# Substitutions in a minibinder against a Streptomyces SMI1/KNR4 family protein

The target is an SMI1/KNR4 family protein from Streptomyces.

Target sequence: MSWDVHVARLPEGIASIDDLPDDYQSPPIRSLGYVRETIRRVMPDVDLSNPPWGILNGPTWSIELLVGRDDPVGSLLLEVRGSGDDVMEPIFLLAEAFGCEVYDTAQGAFLAGRQDTDGWRLFQRSRDWAANQF

Starting binder: MHFLLKYLKGRKNGRSALKTLRFYVEMRYKSGKISDEDYDAIMDIRKNVDKNDEEASRKAVKEIVEIIER

The two are predicted to dock like this:
């Protein structure tokens, strides 16, 4: 079970996914090589040895980075597991490096900054509640 | 169980849920996490649904989630 966030470029002046066309295609970020090198720079401990995706392990969390094989790269999907608000730092460093927004897929909401932890904490509570029911 | 998929099945706005699913499915497919067969089935459902019909959109969301989870 993961908390899934999208990292992508958005049209100017939108506040939510409801404002996007049904078939919206994010403008490309950069070449595949540039994107992979930027990920290595932002996340020095990342493992990119499996080309379509990467994995970054933190102290209490992990991020699986779904990069794909397209050149140029259109967007990124981050599958986040574990706990701890410090996971927000690498996510936003990456988004800032690409000039991208961070979209919480479950909440349908764009995150303004590292302090926007409500969706991440809701995921953790929902996961923990389900575990305690059995 | 996928937290996103549980959340989307409960979402009142099926059209918005279909947009989110498209982004999610495309990235997983491009990263080798969804088979060609499942991707084609998912995209055919999305292509053929009347997104202005909220009941049809919610049904399409459920069908897509079932494919992802099988």
């Amino acid at each position: 079970m993961s908390w899934d966030v999208h990292v992508a470029r958005l049209p100017e002046g939108i506040a939510s996914i409801d404002d996007l066309p049904d078939d919206y295609q994010s403008p490309p970020i950069r070449s595949l090589g540039y994107v992979r090198e930027t990920i290595r720079r932002v996340m020095p401990d990342v493992d990119l040895s499996n080309p379509p995706w990467g994995i970054l392990n933190g102290p209490t969390w992990s991020i699986e980075l779904l990069v794909g094989r397209d050149d140029p790269v259109g967007s990124l999907l981050l599958e986040v597991r574990g706990s701890g608000d410090d996971v927000m730092e690498p996510i936003f460093l990456l988004a800032e490096a690409f000039g991208c927004e961070v979209y919480d897929t479950a909440q349908g909401a764009f995150l303004a900054g590292r302090q926007d932890t409500d969706g991440w904490r809701l995921f953790q509570r929902s996961r923990d509640w389900a575990a305690n029911q059995f | 169980m996928h937290f996103l998929l549980k959340y989307l099945k409960g979402r009142k706005n099926g059209r918005s849920a279909l947009k989110t699913l498209r982004f999610y499915v495309e990235m997983r497919y491009k990263s080798g996490k969804i088979s060609d067969e499942d991707y084609d089935a998912i995209m055919d459902i999305r292509k053929n649904v009347d997104k202005n019909d909220e009941e049809a959109s919610r049904k399409a969301v459920k069908e897509i989630v079932e494919i992802i989870e099988r």

Every structure here is a computed model of target and binder, and every binding outcome is a prediction drawn from those models rather than a measurement.

## 1. R28L

If R28L were made, binding to the target would be expected to improve. On binder helix 2, R28 lies against target L66 and forms a salt bridge with E79, whereas leucine only grazes them. Binder S31 loses its hydrogen bond to the target's G68 backbone, but the binder's N-terminus engages: M1 pairs backbones with target S2, and H2 hydrogen-bonds to target S2 and D4. The gain may come from those new bonds more than from leucine itself. This mutant becomes the running best.

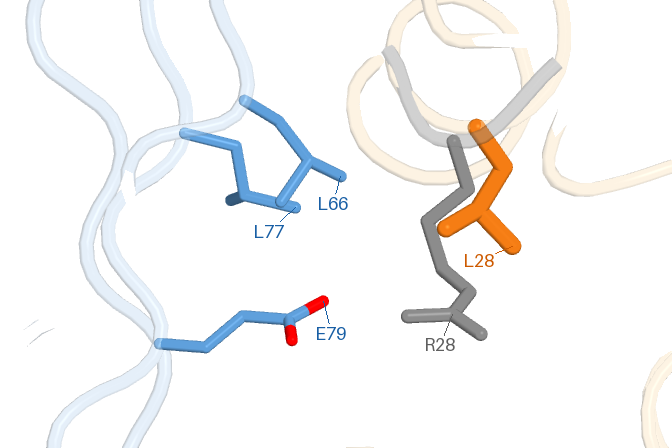
R28L, with the old side chain in gray, the new one in orange, and target L66, L77 and E79 in blue. The close-ups each come from a single predicted structure, whose polar contacts are dashed; the description keeps to bonds found in a majority of the models.

## 2. E26K

The E26K variant is predicted to show much weaker binding than the running best. On binder helix 2, the glutamate hardly reaches target Q25, while lysine hydrogen-bonds to it. However, the N-terminal hydrogen bonds to target S2 and D4 disappear, which may outweigh the new contact. E26 stays.

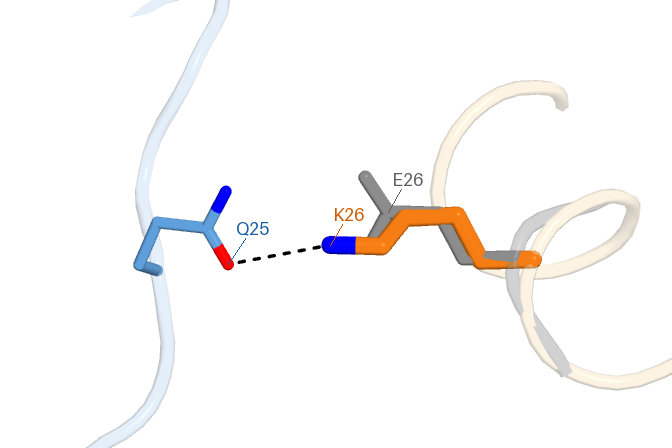
E26K beside target Q25.

## 3. S31G

In silico, S31G should sharply lower affinity for the target. On binder helix 2, S31 rests against target L66 and hydrogen-bonds through its backbone to W53. Glycine only brushes that patch, and the N-terminal bonds are lost too. Removing the side chain plausibly costs packing and loosens the helix end, so serine is kept.

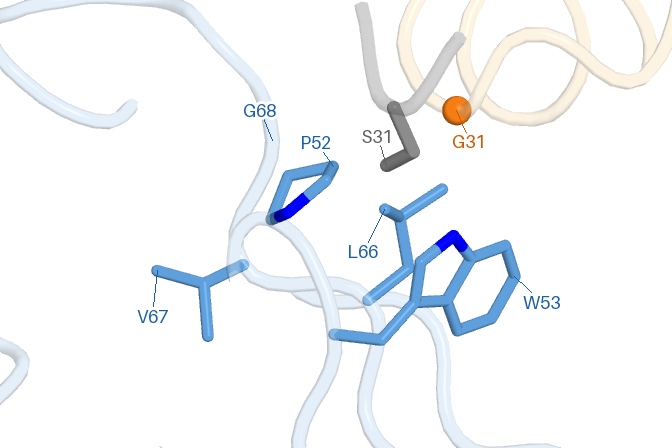
S31G near target P52, W53 and L66.

## 4. R58K

If R58K were made, binding would be expected to weaken. Position 58 is on binder helix 4, where neither residue holds a lasting contact with the target. The N-terminal bonds vanish again, but local contacts do not explain why such a conservative substitution has that effect. It is dropped.

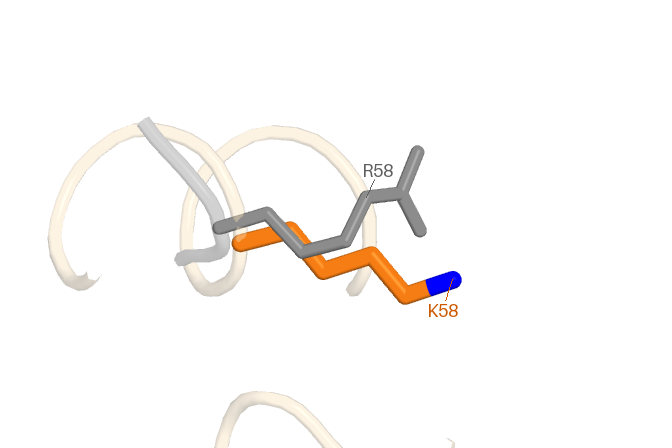
R58K, with no target residue close enough to draw.

## 5. N13R, K19R, T20V and R22P

This variant is expected to bind far more weakly than the running best. Beforehand, binder loop residue N13 only skims target D18, but the helix 2 residues are well engaged. K19 hydrogen-bonds to the target backbone at I17, D18 and L20, T20 to target Y103, and R22 to the target backbone at D22 and Y24.

The mutant cannot be placed reliably on the target, so its contacts are unknown. Valine lacks threonine's hydroxyl and proline tends to break helices, but the blame cannot be assigned to any one substitution. None is carried forward.

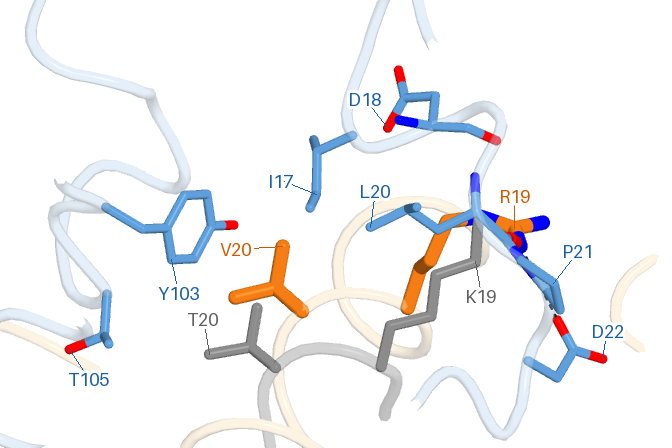
K19R and T20V with target I17, D18, L20, D22, Y103 and T105.

## 6. K30H

In silico, K30H should greatly lower affinity. K30, on binder helix 2, lies along target D70 and forms a salt bridge with it. With histidine, the model finds no dependable binding arrangement. Histidine is shorter and mostly neutral, so losing the charge pair is a likely cause. Lysine stays.

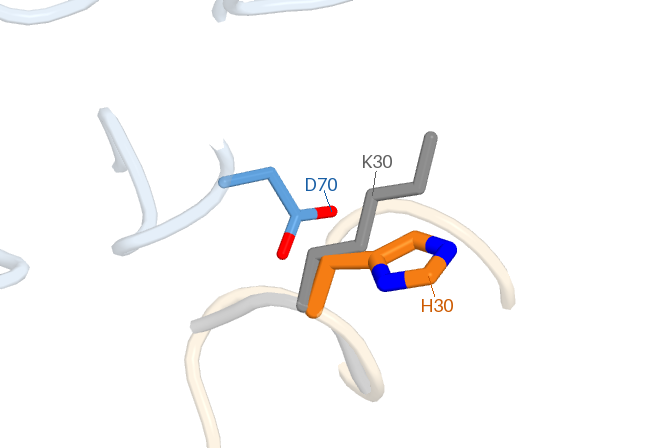
K30H beside target D70.

## 7. F23L

If F23L were made, binding would be expected to improve greatly. The phenylalanine on binder helix 2 touches target H6, I17, L20 and Y24. Leucine keeps only H6, while binder K19 now settles against target L20. A smaller hydrophobic side chain may let the helix seat more comfortably, even though it touches less of the target. This is the new running best, carrying R28L and F23L.

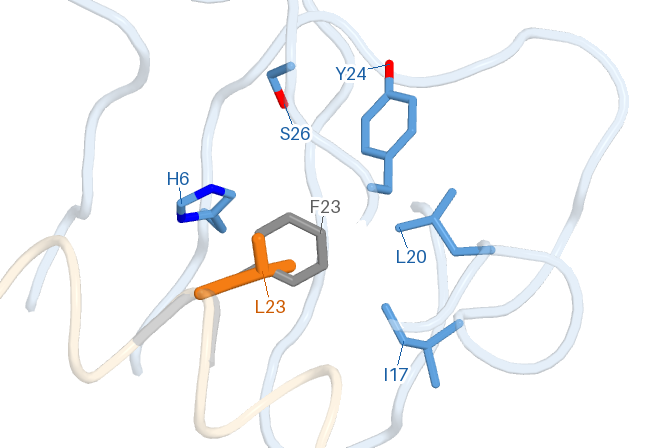
F23L among target H6, I17, L20 and Y24.

## 8. Y24R

The Y24R variant is predicted to show weaker binding than the running best. Binder Y24, on helix 2, leans on target L77. Arginine keeps that contact and adds a salt bridge to target D4. Binder R11 gains a bond to target Y103, and binder K6 engages target S2 and D4 as the N-terminal bonds to them disappear. The new pairings may be a poor exchange, or a charge may sit badly beside hydrophobic L77. Tyrosine is retained.

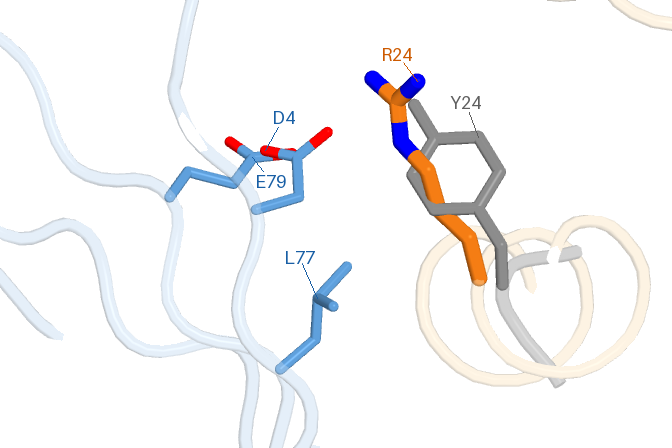
Y24R with target D4, L77 and E79.

## 9. H2R, Y7V, L23Q and K51R

In silico, these substitutions together should lower affinity. At the binder's N-terminus, R2 trades histidine's bonds to target S2 and D4 for a salt bridge with E79, but approaches the target's like-charged R81. V7 on helix 1 still touches target A106, Q23 on helix 2 still touches target H6, and loop residue R51 adds salt bridges to target D22 and D23.

Binder K19 also pairs with target D22, while binder M1 and F3 lose their backbone bonds to target S2. The added salt bridges apparently fail to offset the losses, though no substitution is isolated. The set is discarded.

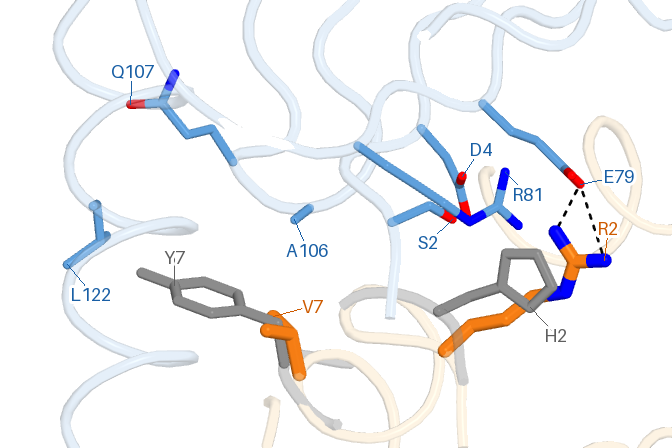
H2R and Y7V with target S2, D4, E79, R81 and A106.

## 10. E69Y

If E69Y were made, predicted binding would be severely compromised. Neither side chain at this site on binder helix 4 makes sustained contact with the target. The N-terminal bonds to target S2 and D4 are lost, but the contacts offer no direct link to position 69. Glutamate stays.

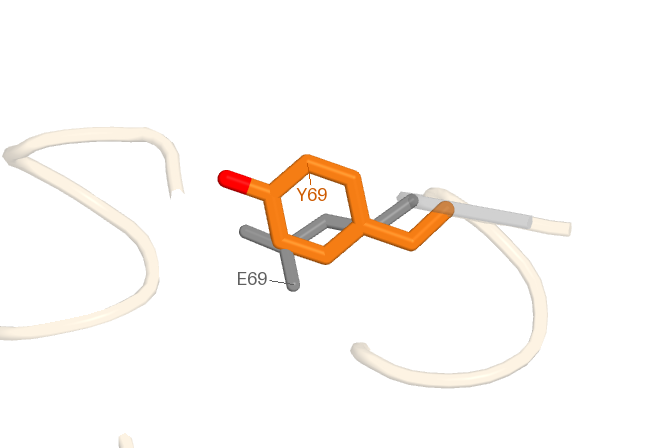
E69Y, with no target residue near enough to show.

## 11. M27Q

The M27Q variant is expected to bind much more weakly than the running best. Methionine on binder helix 2 nestles among target H6, L66, S75, L76 and L77. Glutamine still touches L76 and L77, and hydrogen-bonds to the S75 side chain and the L66 and S75 backbones. Packing against H6 and L66 goes, as do the binder's N-terminal bonds to target S2. In this background, the polar gains seem not to cover those losses, and the mutant is set aside.

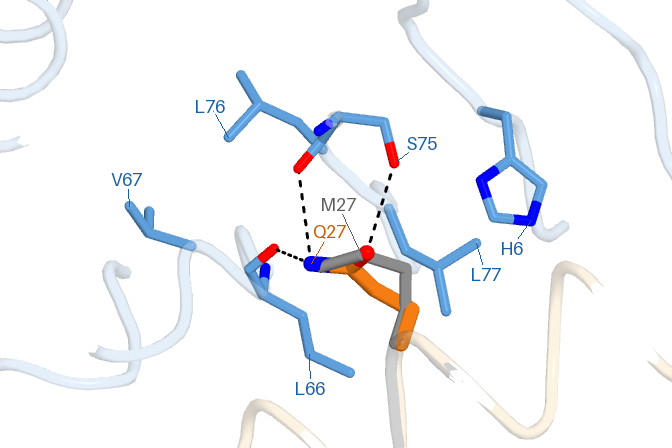
M27Q among target H6, L66, S75, L76 and L77.

## 12. R11D, Y24R, L28Y and S31Y

In silico, this combination should lower affinity substantially. Binder loop position 11 stays at the fringe of the interface. On helix 2, R24 leaves target L77 for a salt bridge with D4 and a hydrogen bond to T105. Y28 reaches target D4 and L77, which leucine did not, and Y31 swaps the bond to target W53 for one to the V67 backbone.

The N-terminal bonds are lost again. Crowding around target D4 is one possibility, but the individual effects cannot be separated. Nothing is kept.

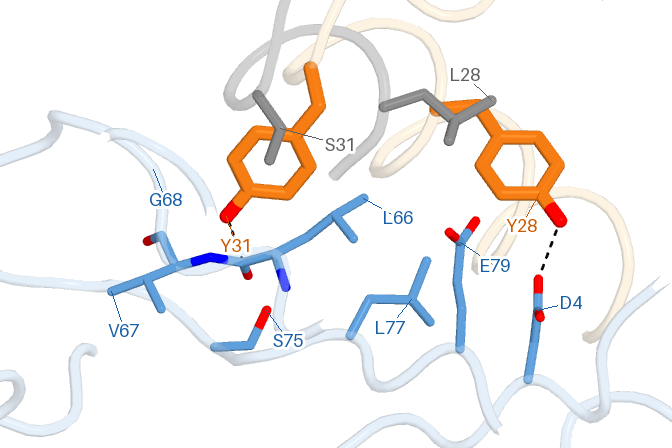
S31Y and L28Y with target D4, L66, V67, G68 and L77.

## 13. R15K

If R15K were made, binding would be expected to suffer. R15 on binder helix 2 forms a salt bridge with target D22, which lysine scarcely reaches. Binder R46 also loses its salt bridge to target D23, although binder K30 gains a backbone bond to target R69. Since the charge is unchanged, arginine's reach and broad guanidinium group seem to matter. R15 stays.

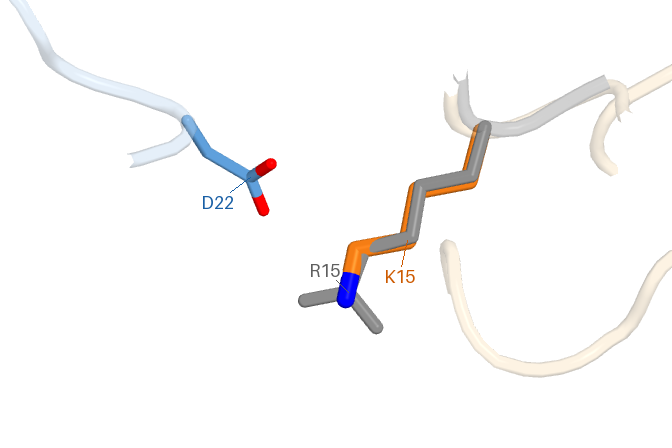
R15K beside target D22.

## 14. L28R

The L28R variant is predicted to show binding on par with the running best. This reversion on binder helix 2 restores the contact with target L66 and the salt bridge to E79. Binder M27 shifts from target L66 to V67, and binder S31 bonds to target G68 instead of W53. The N-terminal bonds survive, so they do not strictly require leucine, which may explain the tie. The running best keeps L28.

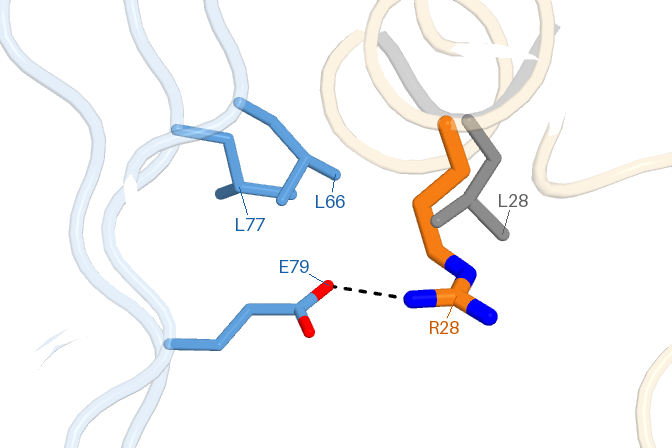
L28R with target L66, L77 and E79.

## 15. M1Q, Y7Q, Y24F and M27Q

In silico, these substitutions should raise affinity considerably. At the binder's N-terminus, Q1 stops touching target M1 but adds to the backbone bonding with target S2. Q7 on helix 1 keeps the contact with target A106. On helix 2, F24 sheds the tyrosine hydroxyl and lies against target D4 as well as L77. Q27 hydrogen-bonds to target S75 while still touching H6, L76 and L77. Binder K19 loses its packing against target L20, and binder R46 its salt bridge to target D23.

M27Q alone is strongly disfavored, but here the H6 contact and N-terminal bonds persist. Its effect may therefore depend on its neighbors, and no single substitution can take the credit. All four enter the running best.

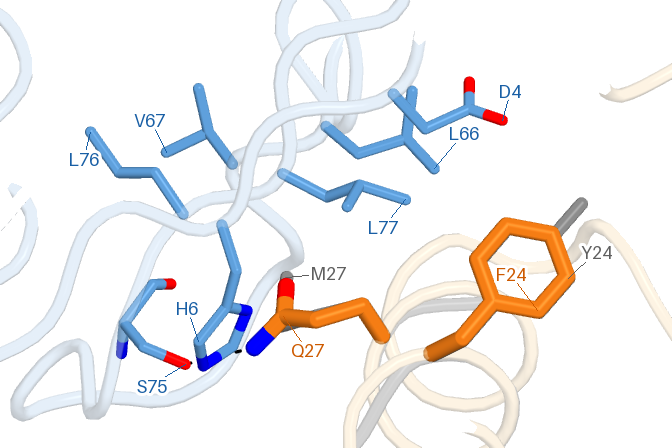
M27Q and Y24F with target D4, H6, S75, L76 and L77.

## 16. Q1P

If Q1P were made, binding would be expected to stay about the same. Proline at the binder's first position keeps the backbone pairing with target S2, loses the additional bond to it, and touches target M1. This suggests that the main chain matters more here than the side chain. Q1 is retained.

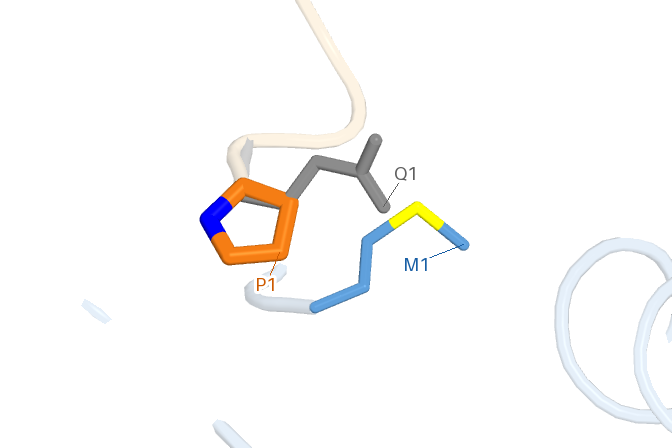
Q1P beside target M1.

## 17. K9L, R11Q, F24Y and L28R

This variant is expected to show weaker binding than the running best. Position 9 on binder helix 1 stays off the interface, while loop residue Q11 loses arginine's hydrogen bond to the target's A106 backbone. On helix 2, Y24 keeps target L77 but gives up D4, and R28 gains packing against target L77 and a salt bridge to E79. Binder Q1 and H2 also lose bonds to target S2. Any of these losses could contribute, and the set is dropped.

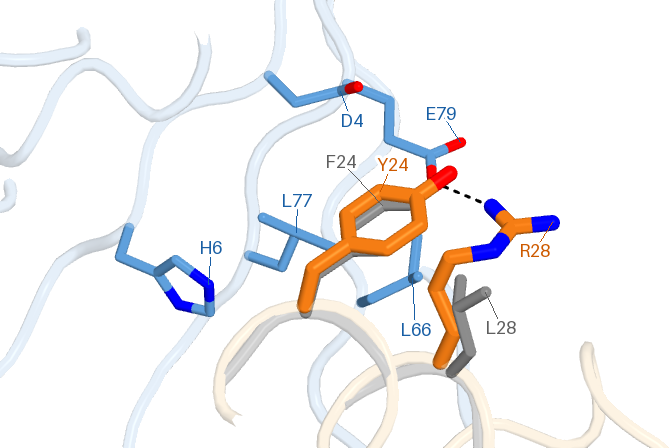
L28R and F24Y with target D4, L66, L77 and E79.

## 18. S31Y

In silico, S31Y should lower affinity for the target. Serine at the end of binder helix 2 touches target L66 and hydrogen-bonds with W53 and G68. Tyrosine instead spreads over target L66, V67 and G68 and bonds to the L66 backbone. Binder R46 regains its salt bridge to target D23, but binder Q27 loses its hold on target L76 and the S75 backbone. The ring may be bulky enough to disturb that neighboring fit. Serine stays.

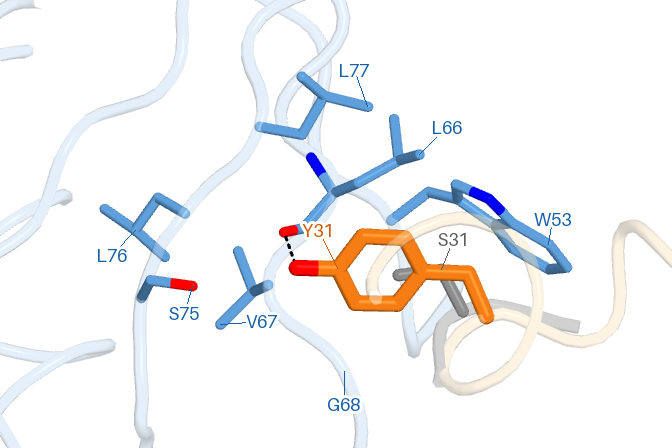
S31Y with target W53, L66, V67, G68, S75 and L76.

## What this target wants from a binder

The overall best is mutant 15, which carries M1Q, Y7Q, F23L, Y24F, M27Q and R28L and is predicted to bind far better than the start.

Final binder: QHFLLKQLKGRKNGRSALKTLRLFVEQLYKSGKISDEDYDAIMDIRKNVDKNDEEASRKAVKEIVEIIER

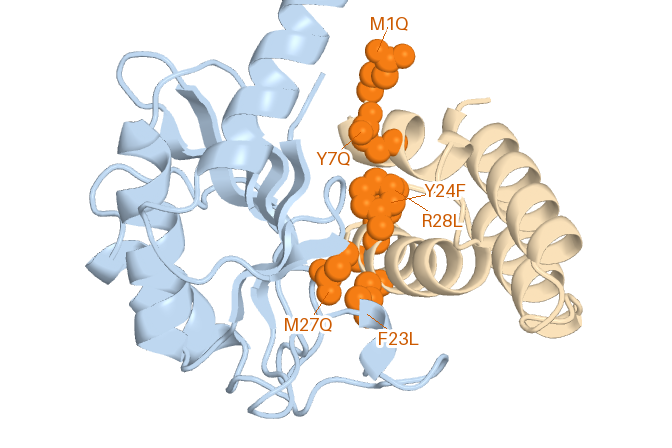
The final complex, with the target in pale blue, the binder in pale orange, and side chains that differ from the start as orange spheres.

The predictions favor an interface built on binder helix 2, with basic side chains flanking a largely hydrophobic middle. R15 and K30 pair with target D22 and D70, respectively, and the shorter replacement tried at each fares worse. K19 and R22 bond to the target backbone and T20 to target Y103, though these are only tested together.

In the middle, the models prefer leucine to phenylalanine at binder position 23, against target H6. F24 against target L77 and Q27 bonded to target S75 are supported only as part of a set with Q1 and Q7. Leucine's advantage at position 28 depends on the background, while position 31 favors a small, polar serine over glycine or tyrosine.

The binder's N-terminus appears to be a second anchor. Its backbone pairs with target S2, H2 bonds to target S2 and D4, and aromatic F3 rests against target A106, L122 and F123. Position 1 tolerates different side chains, but many disfavored mutants lose these bonds, even through distant substitutions.

The predictions argue against arginine at binder position 24, lysine at 26, and assuming that helix 4 is free to change. They also caution against judging a substitution by the salt bridge or hydrogen bond it adds without checking what the rest of the interface gives up.